Biochemist: The site on this Mytilus sarcoplasmic calcium-binding protein is largely helical and crowded with lysines, asparagines and glutamines, with little exposed hydrocarbon. How does a binder grip a surface so comfortable in water?

The target sequence is MDYLKKKWALWYRSLDVNHDGSVSFDDVKECQRKFVELNQLTSEKIEQIRADVEKWWTTFILPSKDATVTMEKFLEKLAEEYKSDKGAFVQKMNTCFSTILNVFDTNADREISVEELIISFKAFGQDNEKLIRQNFVLMEPKNETVPLQQVVNAWVQFTTCADETKKDVIRDSFE

The starting minibinder is NPPKLVKTPEEYAALMAEMIPKFKRIAELRRQGLKKNKEEIDDLIDELLDMMERLSAQQQNEVFVTTWPQYYNAGAAGQ

Folding the sequences together gives this model.
Amino acid sequence: MDYLKKKWALWYRSLDVNHDGSVSFDDVKECQRKFVELNQLTSEKIEQIRADVEKWWTTFILPSKDATVTMEKFLEKLAEEYKSDKGAFVQKMNTCFSTILNVFDTNADREISVEELIISFKAFGQDNEKLIRQNFVLMEPKNETVPLQQVVNAWVQFTTCADETKKDVIRDSFE
Amino acid sequence: NPPKLVKTPEEYAALMAEMIPKFKRIAELRRQGLKKNKEEIDDLIDELLDMMERLSAQQQNEVFVTTWPQYYNAGAAGQ
């Protein structure tokens, strides 16, 4: 459990997009702003993307728009869900990361480039480009992309695998 | 010990034939009592996740989208 909580804490720090020490709707707004800016989106797509990003946050992270989620509450919720029904937790994590990565896959080709991966981390306040490029090579890209589901699988392993001896490319992209 | 990746449709079918009974066992154990059978259910989940590492990304997606929900979200298994 300690290893999983360490990985979940890394995820929480990325959810604290504006680095103010807590996770709230202000982080949703900052995530939306960064994603739109970094992808140079046109006005037609901006409203849909903002709505999809907000929906993801309010479905998986924030219990309400008015909520503030602390690190402690975040870790307690994940630990309770993991302990109570591990299979349902795995299913939820796959849905969670599939949903947000499909939002980031704006051309809907189900392929992720290293640049798209870097942008996704930056939209969540993480500027670790060098580490992300190193770990992207380990994902064995073809034509400079990996399947979207491969990135989802990496995030599911990150949130559900308690084996510290297994390679975890998402964990290693945070520092 | 890297996982031995499946490479052919026959190997995929064989691995799924090993995975499906584990999904069915989990479903049975959940019906009997999720809390009392937690340890066996969690061990089976770990085994399934290890087996999934042998699948391509597209094959893992099929398991997550079709197979996993079939046994967790209800509906007749029919097997």

Structural biologist: It begins with salt bridges from helices 1 and 2 and aromatic packing from helix 3. Here, residues numbered up to 79 are the binder's, and all higher numbers are the target's. Every structure and binding effect is a calculation, with no measurement behind it.

Biochemist: The first trial combines D46N, A57L and N73R. D46 forms a salt bridge with K86, A57 sits against P147, Q149 and Q150, and N73 grazes Q91. What happens?

Structural biologist: Predicted binding is far weaker, and no reliable pose emerges. Asparagine cannot supply the lost charge, and leucine may crowd the alanine's neighbors, but the effects cannot be separated.

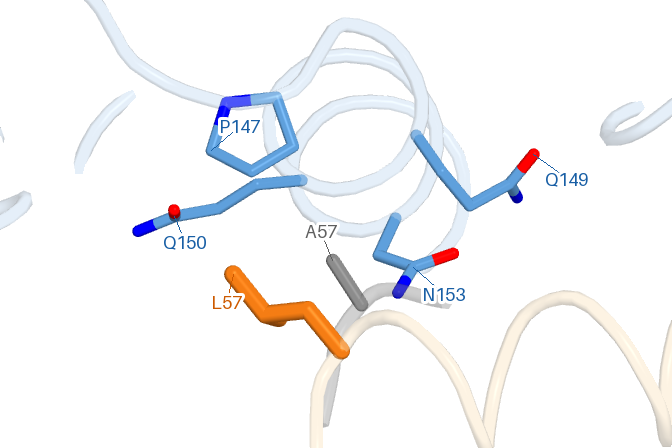
A57L beside P147, Q149 and Q150, with the old side chain gray, the new one orange and target residues blue. Each close-up shows one of several predicted models, with close polar atoms joined by dashes; only those that persist from model to model count as bonds in the text.

Biochemist: What about D42G with I45R? Both original residues lie against K86, and I45 also touches G87.

Structural biologist: Predicted affinity falls sharply, again without a trustworthy pose. Glycine may loosen helix 2, while arginine would bring positive charge next to a lysine.

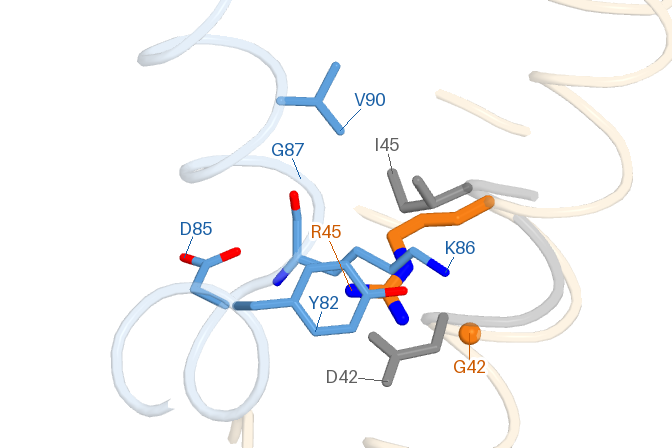
I45R and D42G near K86 and G87, overlaid on the parent's pose.

Biochemist: Next come A57N, beside P147, and W68F. W68 covers G87, V90 and Q91 and hydrogen-bonds to the G87 backbone.

Structural biologist: This is predicted to bind much worse. N57 hydrogen-bonds to Q150 but leaves P147 and Q149, while F68 keeps the packing without the hydrogen bond. Either loss could matter.

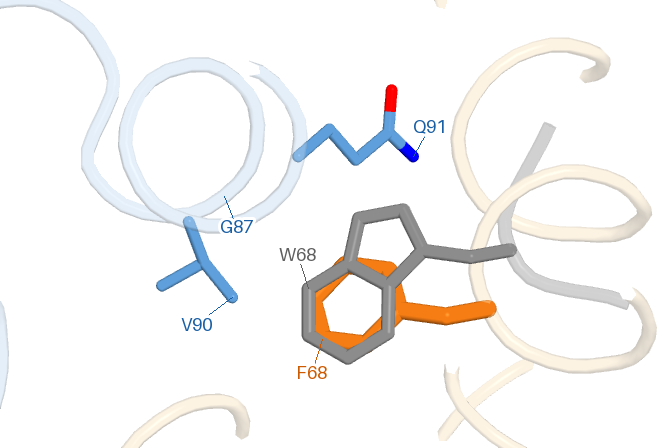
W68F with G87, V90 and Q91.

Biochemist: And R30K, F64Q and P69N? R30 pairs with D85, F64 rests on V90 and N94, and P69 brushes Q91.

Structural biologist: Predicted binding is weaker. K30 keeps the salt bridge and N69 hydrogen-bonds to Q91, but Q64 loses V90. An amide is probably a poor substitute for a ring against valine.

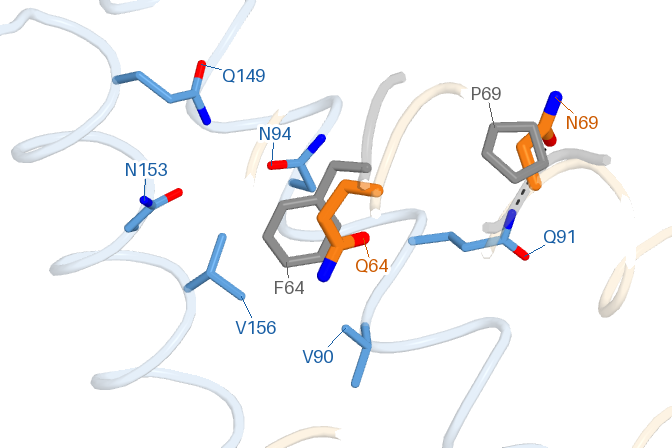
F64Q and P69N around V90, Q91 and N94.

Biochemist: The starting design is still the parent sequence. How does it take N61Y and V65W, where N61 touches Q149 and V65 has no steady partner?

Structural biologist: Predicted affinity rises, making this the parent sequence. Y61 stays on Q149, and W65 reaches N94 and T95. Y72 gains hydrogen bonds to D85 and the A88 backbone, though W68 leaves G87. Broad rings can cover polar side chains, which may explain the gain.

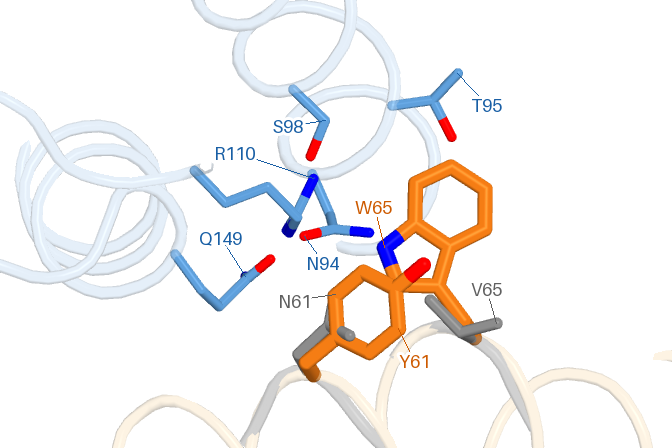
N61Y and V65W near N94, T95 and Q149.

Biochemist: Now L5K, E53Q and W68F. L5 has no lasting contact, E53 pairs with K166, and W68 lies on V90 and Q91.

Structural biologist: The variant is predicted to bind better, and all three changes carry forward. K5 finds no steady partner, Q53 trades the salt bridge for a hydrogen bond to Q157, and F68 adds G87. F64 shifts from V90 toward N153 and V156. W68 had already lost its backbone hydrogen bond in this parent, so replacing it may cost less than before.

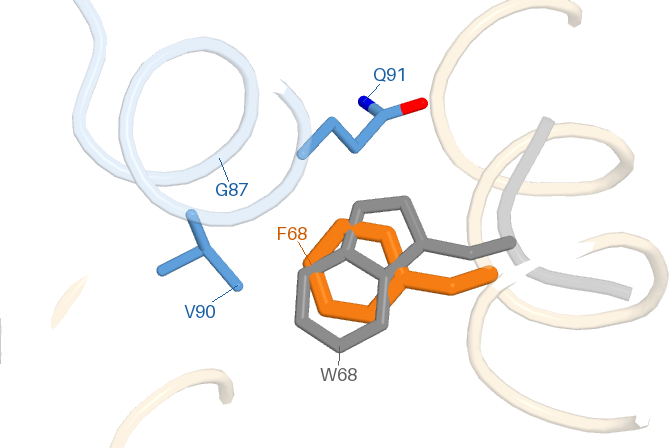
W68F alongside G87, V90 and Q91.

Biochemist: What of L49V and M52T in helix 2? L49 touches V90, while M52 makes no consistent contact.

Structural biologist: Predicted binding is stronger, giving a new parent sequence. V49 retains V90 and hydrogen-bonds through its own backbone to Q157, T52 hydrogen-bonds to N153, and P2 meets K167. Shorter side chains perhaps let the helix approach those amides.

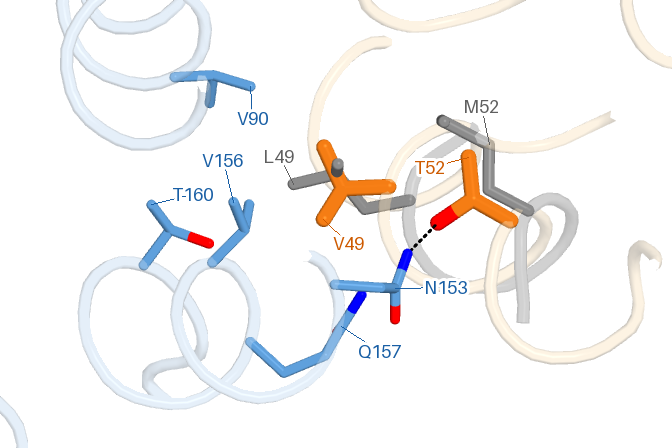
L49V and M52T near V90, N153 and Q157.

Biochemist: A57E and P69D add acids where the parent sequence touches P147 and skims Q91, respectively. How do they fare?

Structural biologist: There is a large fall in predicted affinity. D69 hydrogen-bonds to Q91, but E57 has no stable partner, and T52 and Q60 both lose N153. Glutamate may suit the nonpolar proline ring poorly.

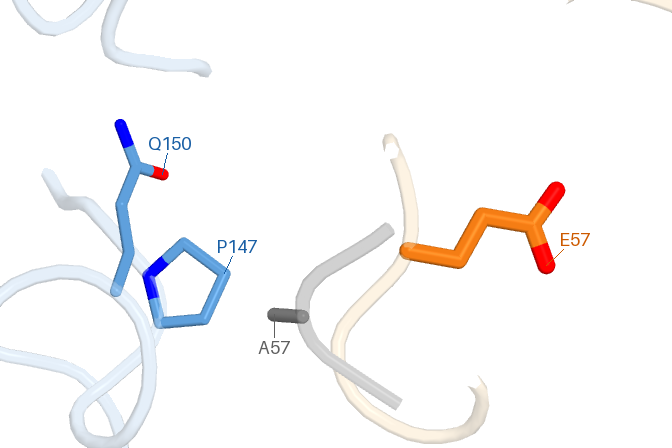
A57E next to P147 and Q150.

Biochemist: Take L34P, T52K and A57G. L34 leans on D85, T52 bonds to N153, and A57 meets P147.

Structural biologist: The design is predicted to bind far worse, with no dependable pose. Proline and glycine can both destabilize helices, and lysine is much longer than threonine, so each is suspect.

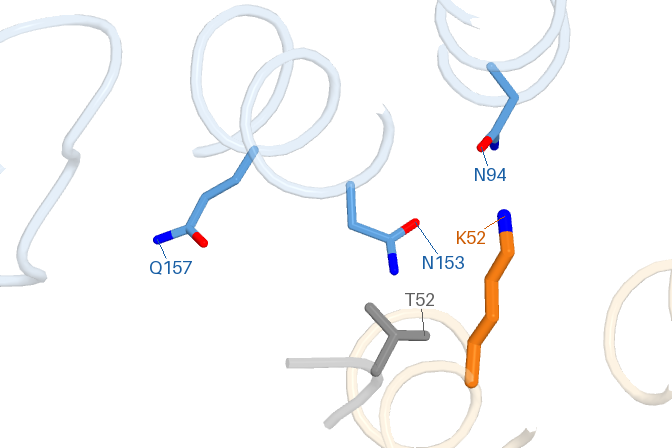
T52K near N94, N153 and Q157.

Biochemist: How about P2Y, W65H and N73S? P2 touches K167 and N73 grazes Q91, while W65 covers N94 and T95 and, in this parent, hydrogen-bonds to Q149.

Structural biologist: Predicted affinity falls. Y2 moves to V169, S73 has no steady contact, and H65 only brushes N94 and Q149. Histidine may be too small to span the tryptophan's patch, though the T52 bond to N153 also disappears.

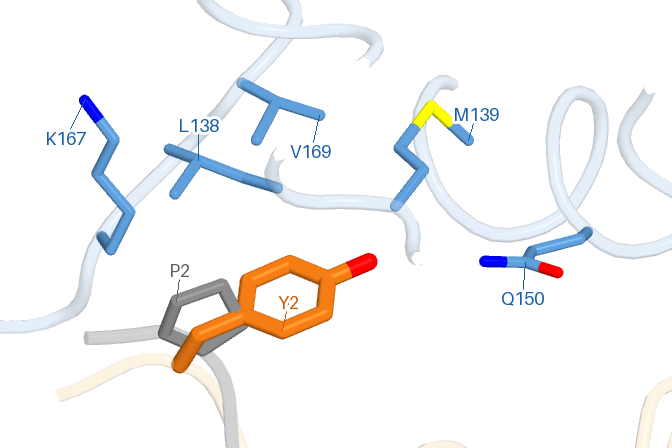
P2Y with K167 and V169.

Biochemist: Then K5R, I45M and F64D? K5 skims Q150, I45 lies on K86, and F64 sits against N94 and V156.

Structural biologist: Predicted binding is much weaker, and the pose shifts. R5 gains a salt bridge to E140 and M45 moves onto G87 and V90, but D64 engages nothing steadily. Losing the ring for a charge that prefers water plausibly outweighs those additions.

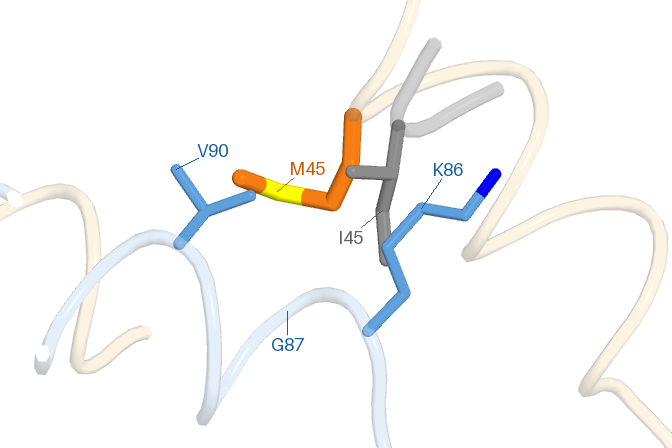
I45M near K86, G87 and V90.

Biochemist: What do A57T and A76S do? A57 rests on P147, and A76 has no regular target contact.

Structural biologist: Predicted affinity drops steeply. T57 still touches P147 and S76 stays unengaged, yet the hydrogen bonds from V49 to Q157 and T52 to N153 vanish. Branched threonine may disturb the fit, but its own contacts don't explain so large an effect.

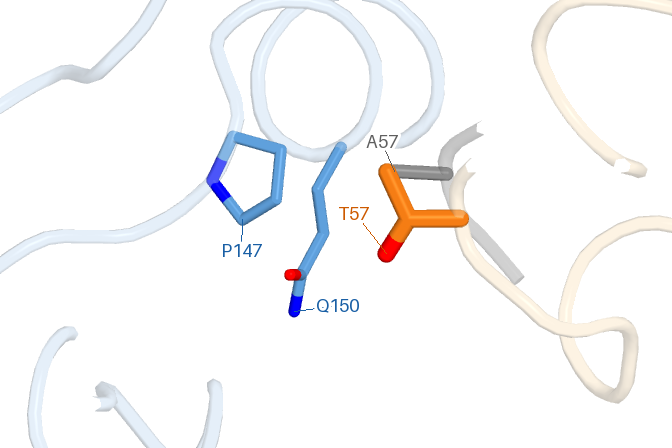
A57T beside P147 and Q150.

Biochemist: Consider Y61N, V63I and P69N. Y61 now lies against R110 and Q149, V63 lacks a steady partner, and P69 brushes Q91.

Structural biologist: This is predicted to bind far worse. N61 keeps only Q149, I63 adds no stable contact, and N69 hydrogen-bonds to Q91. V49 loses both V90 and Q157. The tyrosine's reach to R110 may matter, although replacing proline could also reshape helix 3.

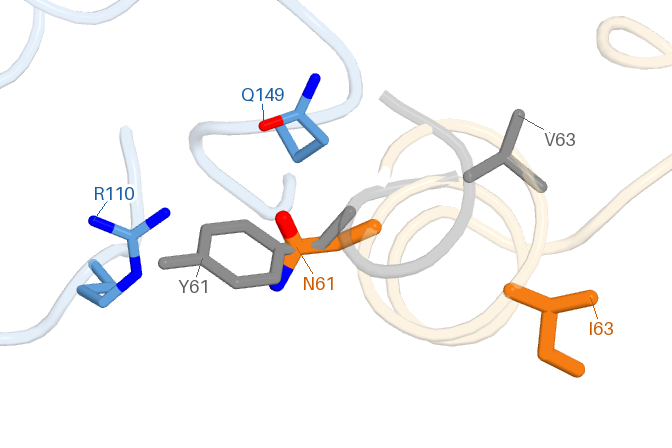
Y61N and V63I, with R110 and Q149.

Biochemist: And V49L with W65S? V49 contacts V90 and Q157, and W65 spans N94, T95 and Q149.

Structural biologist: Weaker binding is predicted. L49 keeps V90 without the backbone bond to Q157, S65 has no lasting contact, and T52 loses N153. As with histidine, a smaller residue at 65 seems to leave useful surface uncovered, though leucine may share responsibility.

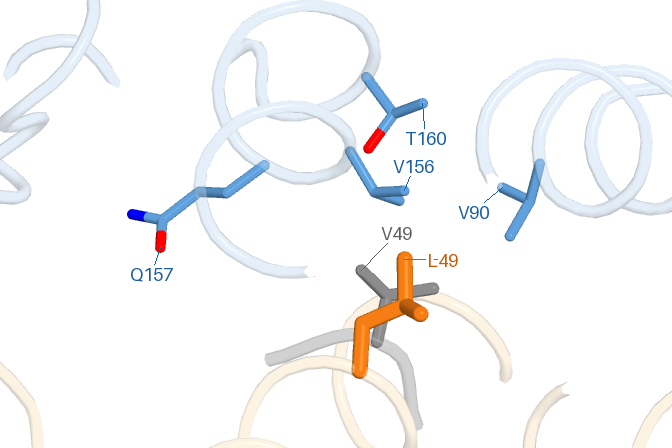
V49L near V90, V156 and Q157.

Biochemist: What about two tyrosines, P2Y and T52Y, replacing the contact with K167 and the hydrogen bond to N153?

Structural biologist: Predicted affinity falls a long way. Y2 again reaches V169, while Y52 finds no steady partner. Tyrosine, like lysine, may be too long to take over the threonine's role.

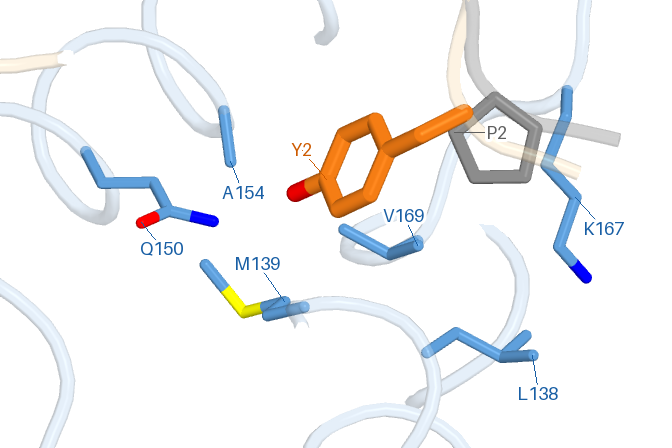
P2Y among M139, K167 and V169.

Biochemist: Now L34K, K38W and I45E. L34 touches D85, K38 lies along K83 and hydrogen-bonds to its backbone, and I45 rests on K86.

Structural biologist: Predicted binding is far weaker, and the binder cannot be placed with confidence. The new charges look complementary to D85 and K86, but they replace nonpolar packing, and tryptophan may not reproduce the lysine's hydrogen bond.

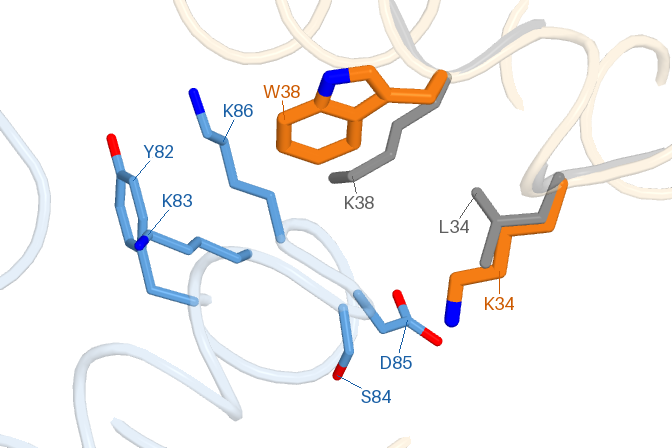
K38W and L34K near K83 and D85, overlaid on the parent's pose.

Biochemist: Which design comes out best overall?

Structural biologist: The one from trial 7, carrying L5K, L49V, M52T, E53Q, N61Y, V65W and W68F. It is predicted to bind far better than the start, with a confidently modelled interface.

Its sequence is NPPKKVKTPEEYAALMAEMIPKFKRIAELRRQGLKKNKEEIDDLIDELVDMTQRLSAQQQYEVFWTTFPQYYNAGAAGQ

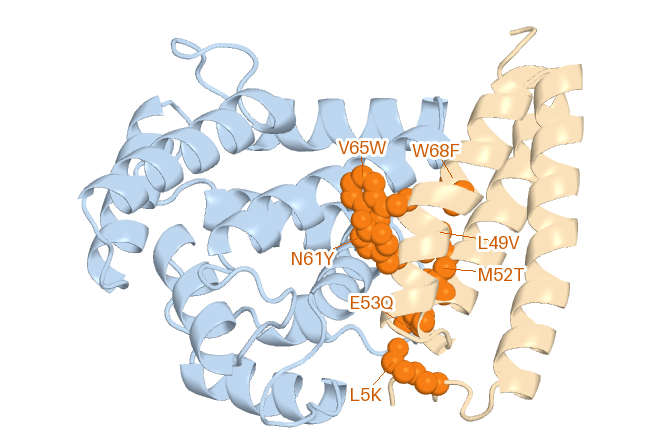
The final complex, with the target pale blue, the binder pale orange and side chains that differ from the start as orange spheres.

Biochemist: So what does this target want from a binder?

Structural biologist: Changes always came in groups, so individual preferences are inferred. The predictions favor aromatic coverage from helix 3: Y61 on R110 and Q149, F64 on N94 and V156, W65 on N94 and T95, F68 on G87, V90 and Q91, and Y72 by D85. They favor compact V49 and T52 with neutral Q53 facing N153 and Q157, and alanine at 57 against P147. The best design also keeps R30, D46 and D50 paired with D85, K86 and K166, nonpolar L34 and I45, and K38 along K83.

The predictions argue against shrinking the rings at 61, 64 and 65, long side chains at 52, charges at 45, and glycine or proline in helix 2. Every design replacing A57 has far weaker predicted binding, and none replacing P69 improves. Above all, they favor preserving close packing over trading it for an extra hydrogen bond or salt bridge.